# Editing a nanobody against a HEPN domain protein

The target is a HEPN domain-containing protein from Candidatus Nomurabacteria: MSNQELIKFWFNSSKKDWEVVAVLMRSKSYMHALFFSHLSLEKYLKGMIVSNGGESPISHDLLLLAKRAKINLTDEHAKLLYEVNAFNIKARYDDYKNSFYKKATSEFTKKYISKINKFIIWLKKQ

The starting nanobody, numbered sequentially rather than by an antibody scheme: EVQLVESGGGLVQAGGSLRLSCVASGITLPRGFTAWYRQPPGNERDWVATILSKDTFYADSVKGRFTVSRDNAKNTLYLQMNSLEPEDTATYYCWDYESQIWGQGTLVTVSS

All structures and outcomes here are computed rather than measured, with each effect drawn from a comparison of modelled interfaces.

Trial 1. What do Leu52→Phe + Asp55→Leu + Glu98→Asp do to the starting nanobody? Prediction: The variant underperforms in silico, so the start remains the incumbent, the best design so far. There, binder Leu52 rests against target His32, Ala91 and Arg92, while binder Asp55 and Glu98 form salt bridges to target Lys97 and Arg92. Leucine cannot keep the first bridge, but the variant has no reliable placement, leaving the cause open.

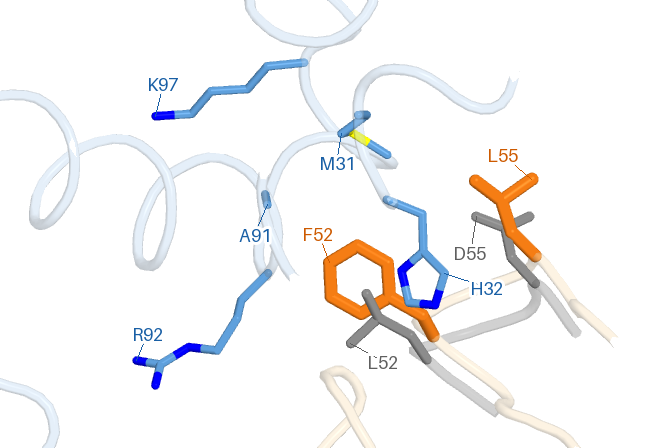
Leu52→Phe + Asp55→Leu near target His32, Arg92 and Lys97, with old side chains gray, new ones orange and target residues blue. Each close-up shows one of several predicted models, with close polar atoms joined by dashes; some don't hold up in repeat predictions, and the text doesn't count them.

Trial 2. How does Phe33→Ile + Leu52→Phe + Lys54→Arg fare? Prediction: It comes out ahead and becomes the incumbent. In CDR2, Phe52 keeps target His32 and Ala91 and trades Arg92 for Phe35, plausibly a good aromatic match. In CDR1, Ile33 keeps target Phe35 but exchanges Phe36 and Leu39 for Arg92. Binder position 54 has no stable contact either way. No single edit can take the credit.

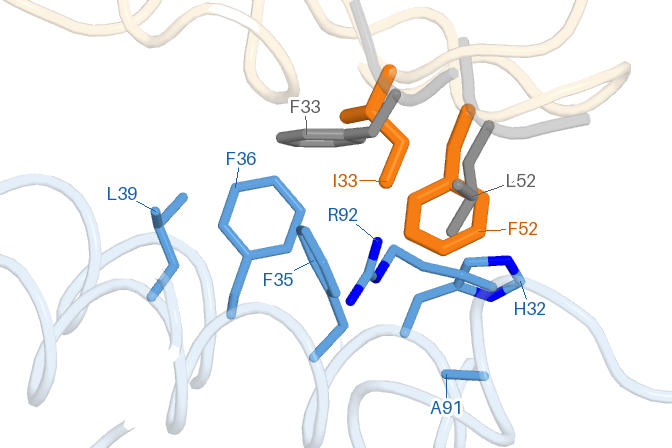
Leu52→Phe + Phe33→Ile beside target His32, Phe35, Phe36 and Arg92.

Trial 3. What comes of Ile33→Arg + Phe52→Glu + Tyr97→His? Prediction: The set is computed to be strongly unfavorable. All three incumbent residues touch target Phe35, and binder Tyr97 also hydrogen-bonds to target His60 and Asn88. The variant cannot be placed with confidence, perhaps because two charges now face a largely nonpolar patch.

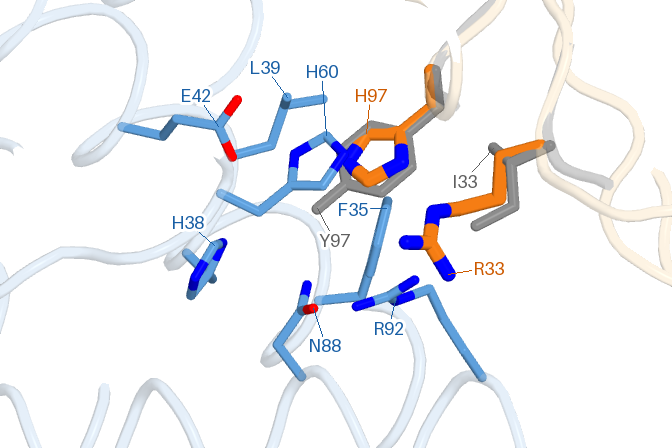
Tyr97→His + Ile33→Arg, overlaid on the earlier pose, with target Phe35, His60 and Asn88.

Trial 4. Where does Phe57→Met + Glu98→Ala + Gln100→Asn land? Prediction: Far behind the incumbent. Binder Phe57 lies against target Leu24 and His32, whereas binder Glu98 makes little contact. Binder Gln100 hydrogen-bonds to target Glu42, Lys46, His60 and the Ser59 backbone. The shorter asparagine may not span that network, though there is no dependable structure to check.

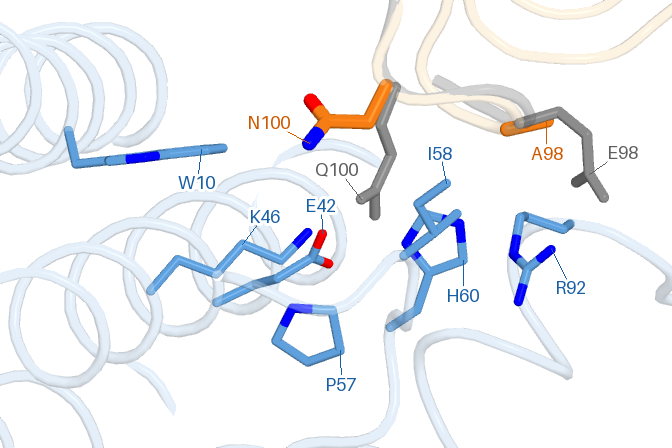
Gln100→Asn + Glu98→Ala, overlaid on the earlier pose, with target Glu42, Lys46, His60 and Arg92.

Trial 5. What happens with Ser53→Gly + Phe57→Val? Prediction: The pair outperforms the incumbent in silico and is carried forward. Valine touches target Leu24 and His32, as the larger ring did, and binder position 53 has no lasting contact before or after. Framework Trp47 gains target Phe36, while other contacts with target Phe9 and His32 disappear. These changes do not clearly explain the gain.

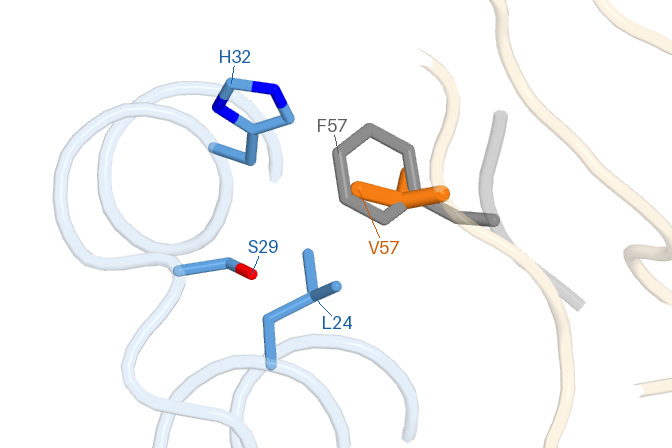
Phe57→Val next to target Leu24, Ser29 and His32.

Trial 6. Does Arg31→Asn + Asp55→Leu help or hurt? Prediction: The variant is predicted to bind more tightly and takes over as incumbent. Binder position 55 gives up a hydrogen bond to target Tyr101 and now lies against Leu24 as well as His32, a setting that may suit leucine. Binder Asn31 only grazes target Arg92. The nanobody also shifts, moving its Tyr37 from target Asp17 to Phe9 and Lys43, so the benefit may be distributed.

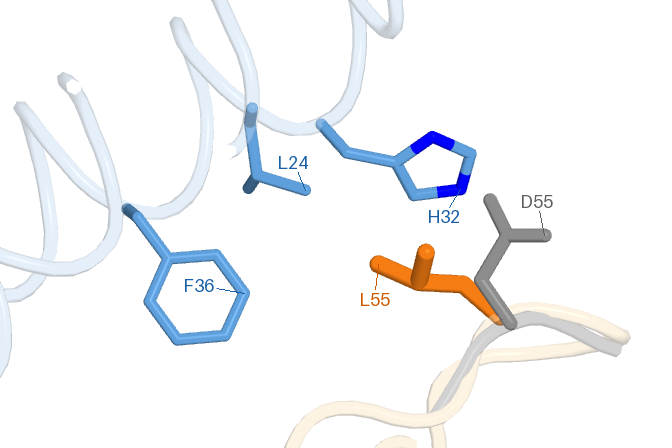
Asp55→Leu with target Leu24, His32 and Phe36, the old binder overlaid on the new pose.

Trial 7. What is the effect of Phe52→Tyr + Leu55→Trp? Prediction: The variant underperforms badly in silico. Binder Phe52 sits among target His32, Phe35, Ala91 and Arg92, and binder Leu55 leans on that same histidine. An added hydroxyl and a bulky indole could crowd this spot, but no trustworthy arrangement emerges.

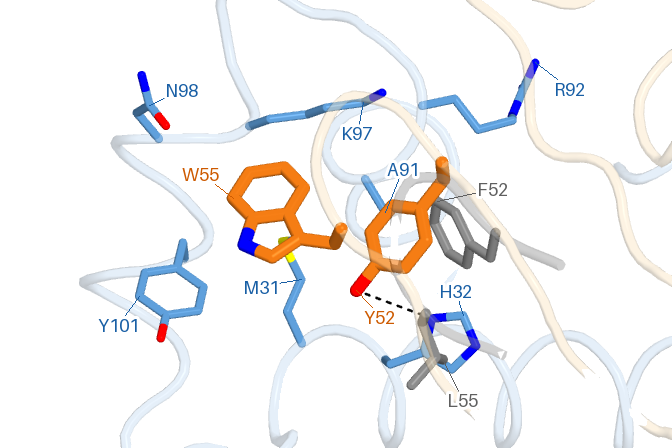
Phe52→Tyr + Leu55→Trp near target His32, Ala91, Arg92 and Tyr101.

Trial 8. And Phe52→Leu + Leu55→Ile at the same positions? Prediction: This pair is computed to be highly unfavorable. It removes the ring lying against target His32 and Phe35 and changes the branching of the side chain beside target Leu24. The new contacts are uncertain, but since both edits preserve nonpolar character, shape probably matters too.

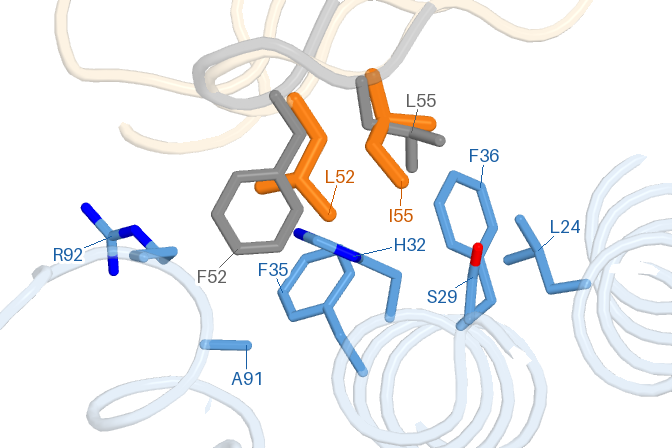
Phe52→Leu + Leu55→Ile among target Leu24, His32, Phe35 and Ala91.

Trial 9. How does Leu55→Ile + Tyr97→Glu + Gln100→Leu compare? Prediction: It is predicted to bind much more weakly. In the incumbent's CDR3, Tyr97 and Gln100 both hydrogen-bond to target Glu42 and His60. Glutamate would bring like charges together, and leucine's side chain cannot hydrogen-bond. Either could explain why the variant finds no convincing fit.

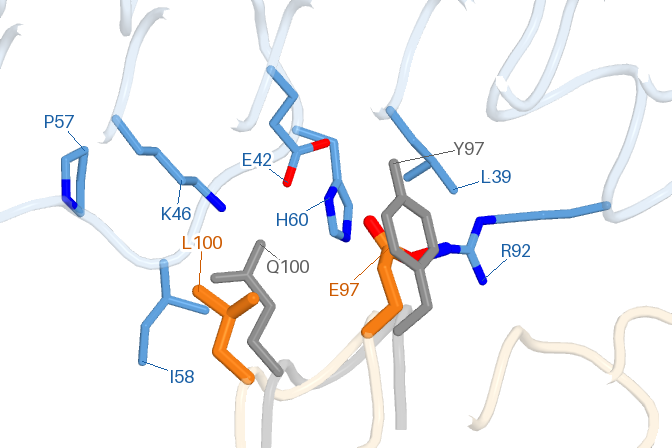
Tyr97→Glu + Gln100→Leu beside target Glu42, Lys46 and His60.

Trial 10. What follows from Ile33→Phe + Tyr97→Arg + Glu98→Asp? Prediction: The trio comes out ahead and becomes the incumbent. Like the tyrosine, binder Arg97 lies along target Phe35, Leu39 and His60 and hydrogen-bonds to His60 and Asn88, but it turns the hydrogen bond to target Glu42 into a salt bridge. The restored binder Phe33 regains target Phe36 and Leu39, and binder Asp98 hydrogen-bonds to target His60. Charge pairing and fuller packing may both contribute.

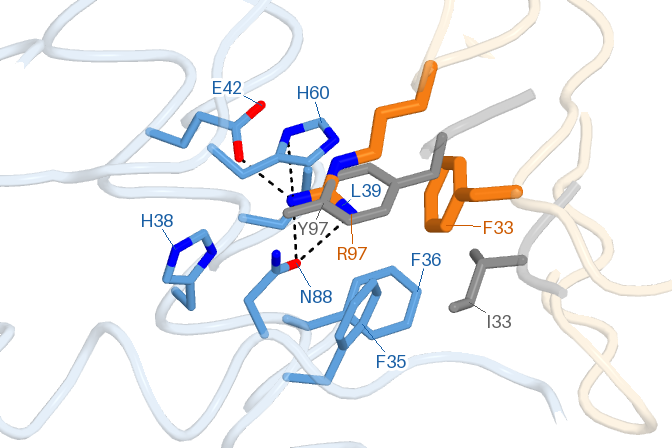
Tyr97→Arg + Ile33→Phe with target Phe35, Phe36, Leu39, Glu42 and His60.

Trial 11. What does Phe52→Ile + Arg97→Tyr + Ser99→Tyr change? Prediction: The design falls far behind. The nanobody shifts, and its Ile52 misses the target's Ile89, Lys90 and Ala91, which the ring reached. Binder Tyr97 hydrogen-bonds extensively but cannot supply the salt bridge. Binder position 99 only brushes target Ile58 in either form, making the other edits likelier causes.

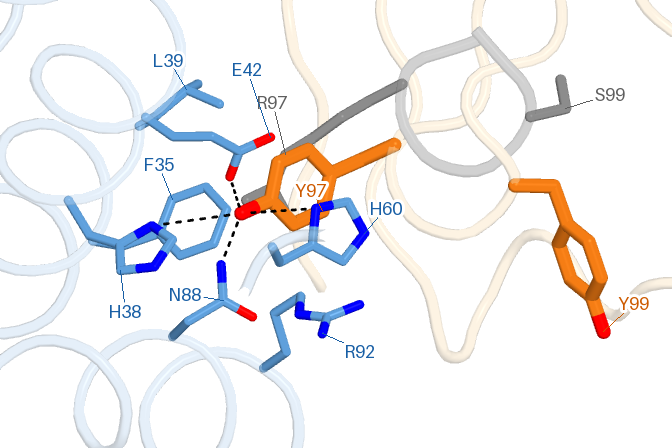
Arg97→Tyr + Ser99→Tyr with target His38, Glu42, His60 and Asn88.

Trial 12. How do two glutamines, Asn31→Gln + Arg97→Gln, perform? Prediction: They underperform by a wide margin in silico. Binder Gln97 touches target Leu39 and hydrogen-bonds to Glu42, but loses the salt bridge along with target Phe35, His60 and Asn88. Binder position 31 swaps packing against target Arg92 for a backbone hydrogen bond. Glutamine seems to lack the reach and charge of arginine at 97.

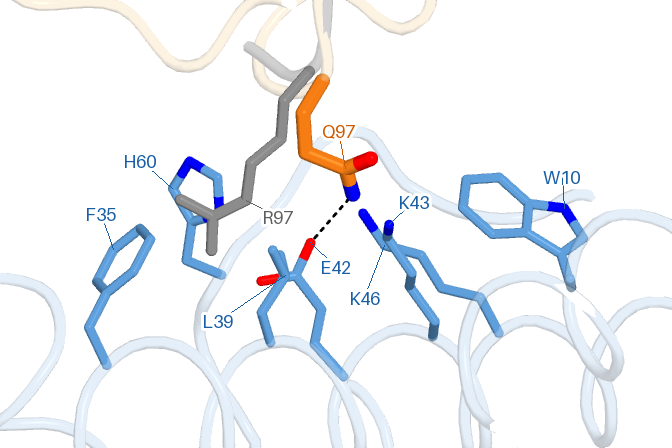
Arg97→Gln near target Phe35, Leu39, Glu42 and His60.

Trial 13. What about Arg97→Tyr + Gln100→Asp? Prediction: Much weaker binding is predicted. Binder Gln100 rests on target Trp10 and Ile58 and hydrogen-bonds to Lys46, whereas aspartate hardly reaches the first two and loses the bond. The salt bridge to target Glu42 goes too. Both edits make CDR3 more negative, which may be costly near that glutamate.

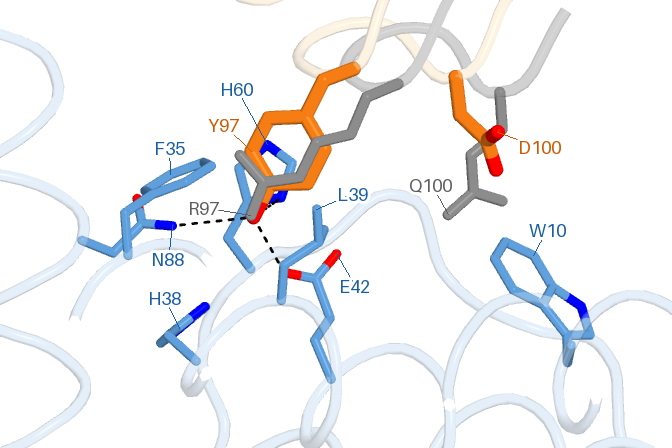
Arg97→Tyr + Gln100→Asp with target Trp10, Glu42 and His60.

Trial 14. Where does Phe33→Leu + Arg97→Met leave the design? Prediction: The pair is computed to be very unfavorable. Leucine removes the ring facing target Phe35, Phe36 and Leu39. Methionine might mimic arginine's nonpolar stem, but not its bonds to target Glu42, His60 and Asn88. With no reliable model of the complex, this remains inference.

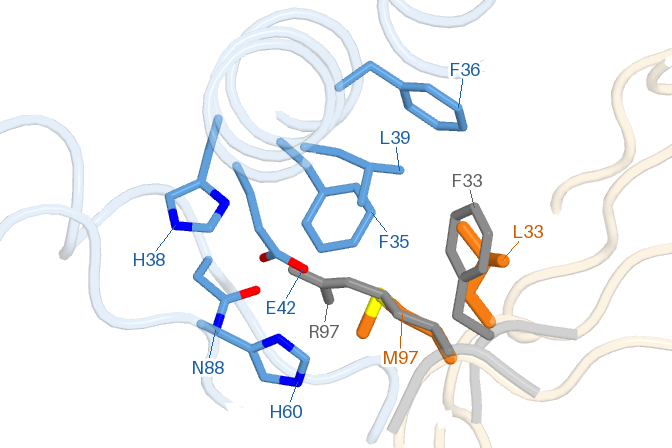
Arg97→Met + Phe33→Leu, overlaid on the earlier pose, with target Phe35, Phe36, Leu39 and Glu42.

Trial 15. How does the nanobody respond to Phe33→Met + Phe52→Thr + Ser99→Leu? Prediction: It comes out far behind. Binder Met33 retains only target Leu39, binder Thr52 only target Phe35, and binder Leu99 merely skims target Ile58. The packing lost with the two rings is the likeliest explanation.

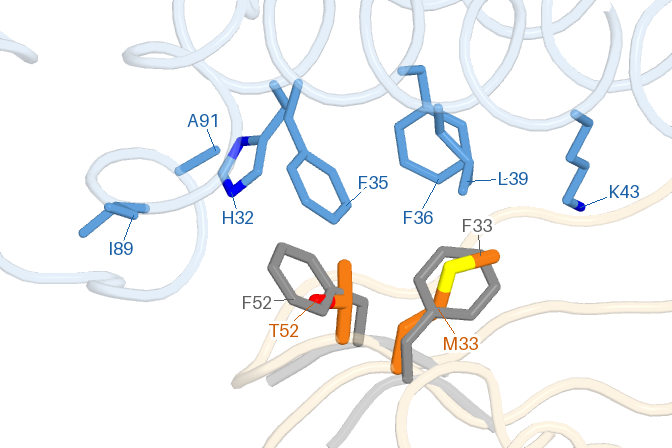
Phe52→Thr + Phe33→Met among target His32, Phe35, Phe36 and Leu39.

Trial 16. What results from Phe52→Ile + Leu55→Asp + Asp98→Glu? Prediction: The variant heavily underperforms in silico. Binder Asp55 gains a salt bridge to target Lys97 and hydrogen bonds to His32 and Tyr93. However, the nanobody shifts: its Ile52 misses target Lys90 and Ala91, its Phe33 leaves target Phe35, and its Glu98 scarcely meets target His60. The new polar contacts apparently do not compensate.

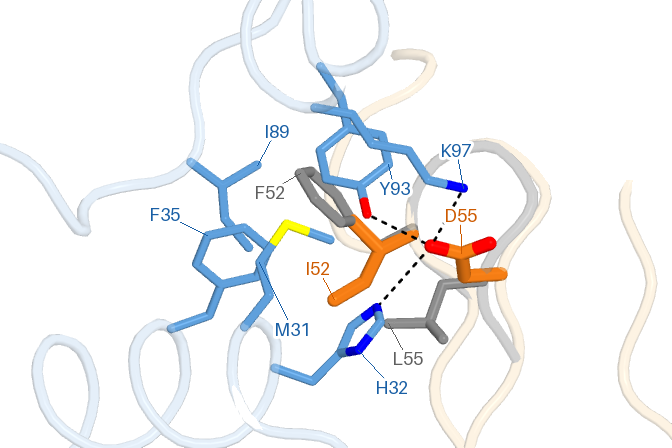
Phe52→Ile + Leu55→Asp with target His32, Tyr93 and Lys97, the old binder overlaid on the new pose.

Trial 17. What do three aromatics, Arg54→Phe + Leu55→Tyr + Gln100→Trp, bring? Prediction: The variant is predicted to bind far more weakly. In the incumbent, Arg54 has no regular partner, Leu55 touches target His32 and Phe36, and Gln100 bonds to target Lys46. Tryptophan would probably forfeit that bond, and the rings may be too bulky, but their placement is unresolved.

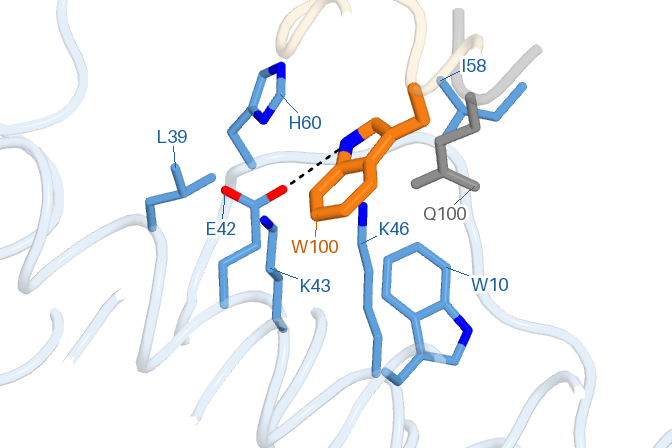
Gln100→Trp near target Trp10, Lys46 and Ile58.

Trial 18. How does Arg54→Lys + Arg97→Tyr, restoring two starting residues, turn out? Prediction: It is computed to be strongly unfavorable. Binder position 54 makes no stable contact either way, which points to 97 without isolating it. Tyrosine keeps much of arginine's packing and hydrogen bonding but loses the salt bridge to target Glu42. Binder Phe52 also slips off target Ile89 and Lys90, so arginine may help seat the wider interface.

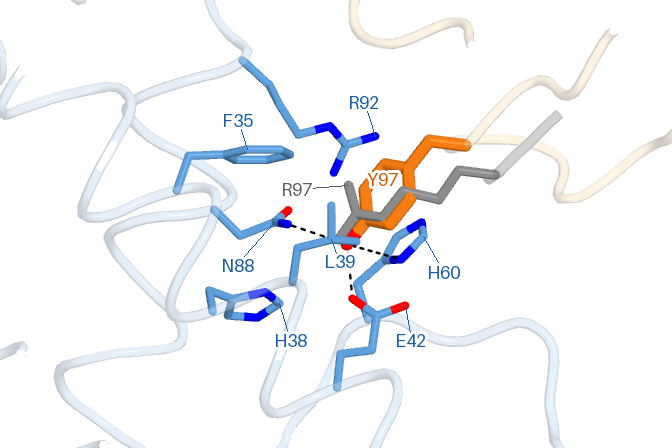
Arg97→Tyr beside target Phe35, Glu42, His60 and Asn88.

The best design overall comes from trial 10 and is predicted to bind far more tightly than the start, with a confidently modelled interface. It carries Arg31→Asn + Leu52→Phe + Ser53→Gly + Lys54→Arg + Asp55→Leu + Phe57→Val + Tyr97→Arg + Glu98→Asp, with position 33 back at its original phenylalanine.

Its sequence: EVQLVESGGGLVQAGGSLRLSCVASGITLPNGFTAWYRQPPGNERDWVATIFGRLTVYADSVKGRFTVSRDNAKNTLYLQMNSLEPEDTATYYCWDRDSQIWGQGTLVTVSS

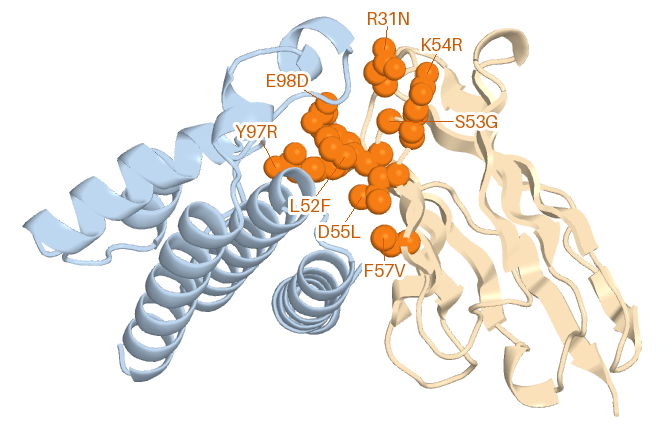
The whole final complex, with the target pale blue, the binder pale orange and side chains that differ from the start as orange spheres.

What does this target want from a binder? Since every trial combines edits, the preferences at single positions are inferred. The predictions favor phenylalanines at binder positions 33 and 52, the first covering target Phe35, Phe36 and Leu39, the second linking target His32 and Phe35 to the Ile89–Ala91 loop. Leucine at binder position 55 extends this nonpolar surface. Context matters, though: Phe52 and Leu55 also appear together in the losing variant of trial 1.

In CDR3, the predictions favor arginine at 97, which offers both a long stem for packing and a positive charge for target Glu42. Tyrosine serves in earlier incumbents, but every variant that restores it falls far behind. Binder Asp98 supplies a hydrogen bond to target His60, and binder Gln100 has the length and polarity to reach target Trp10, Ile58 and Lys46. The unedited binder residues Tyr37, Trp47, Trp95 and Trp102 add aromatic packing around target Phe9, Trp10 and Val20.

The predictions disfavor variants that shrink the final pair of phenylalanines or put charges in their place, add large aromatics at binder position 55, make 97 acidic or purely nonpolar, or replace Gln100 with something shorter, greasier or bulkier.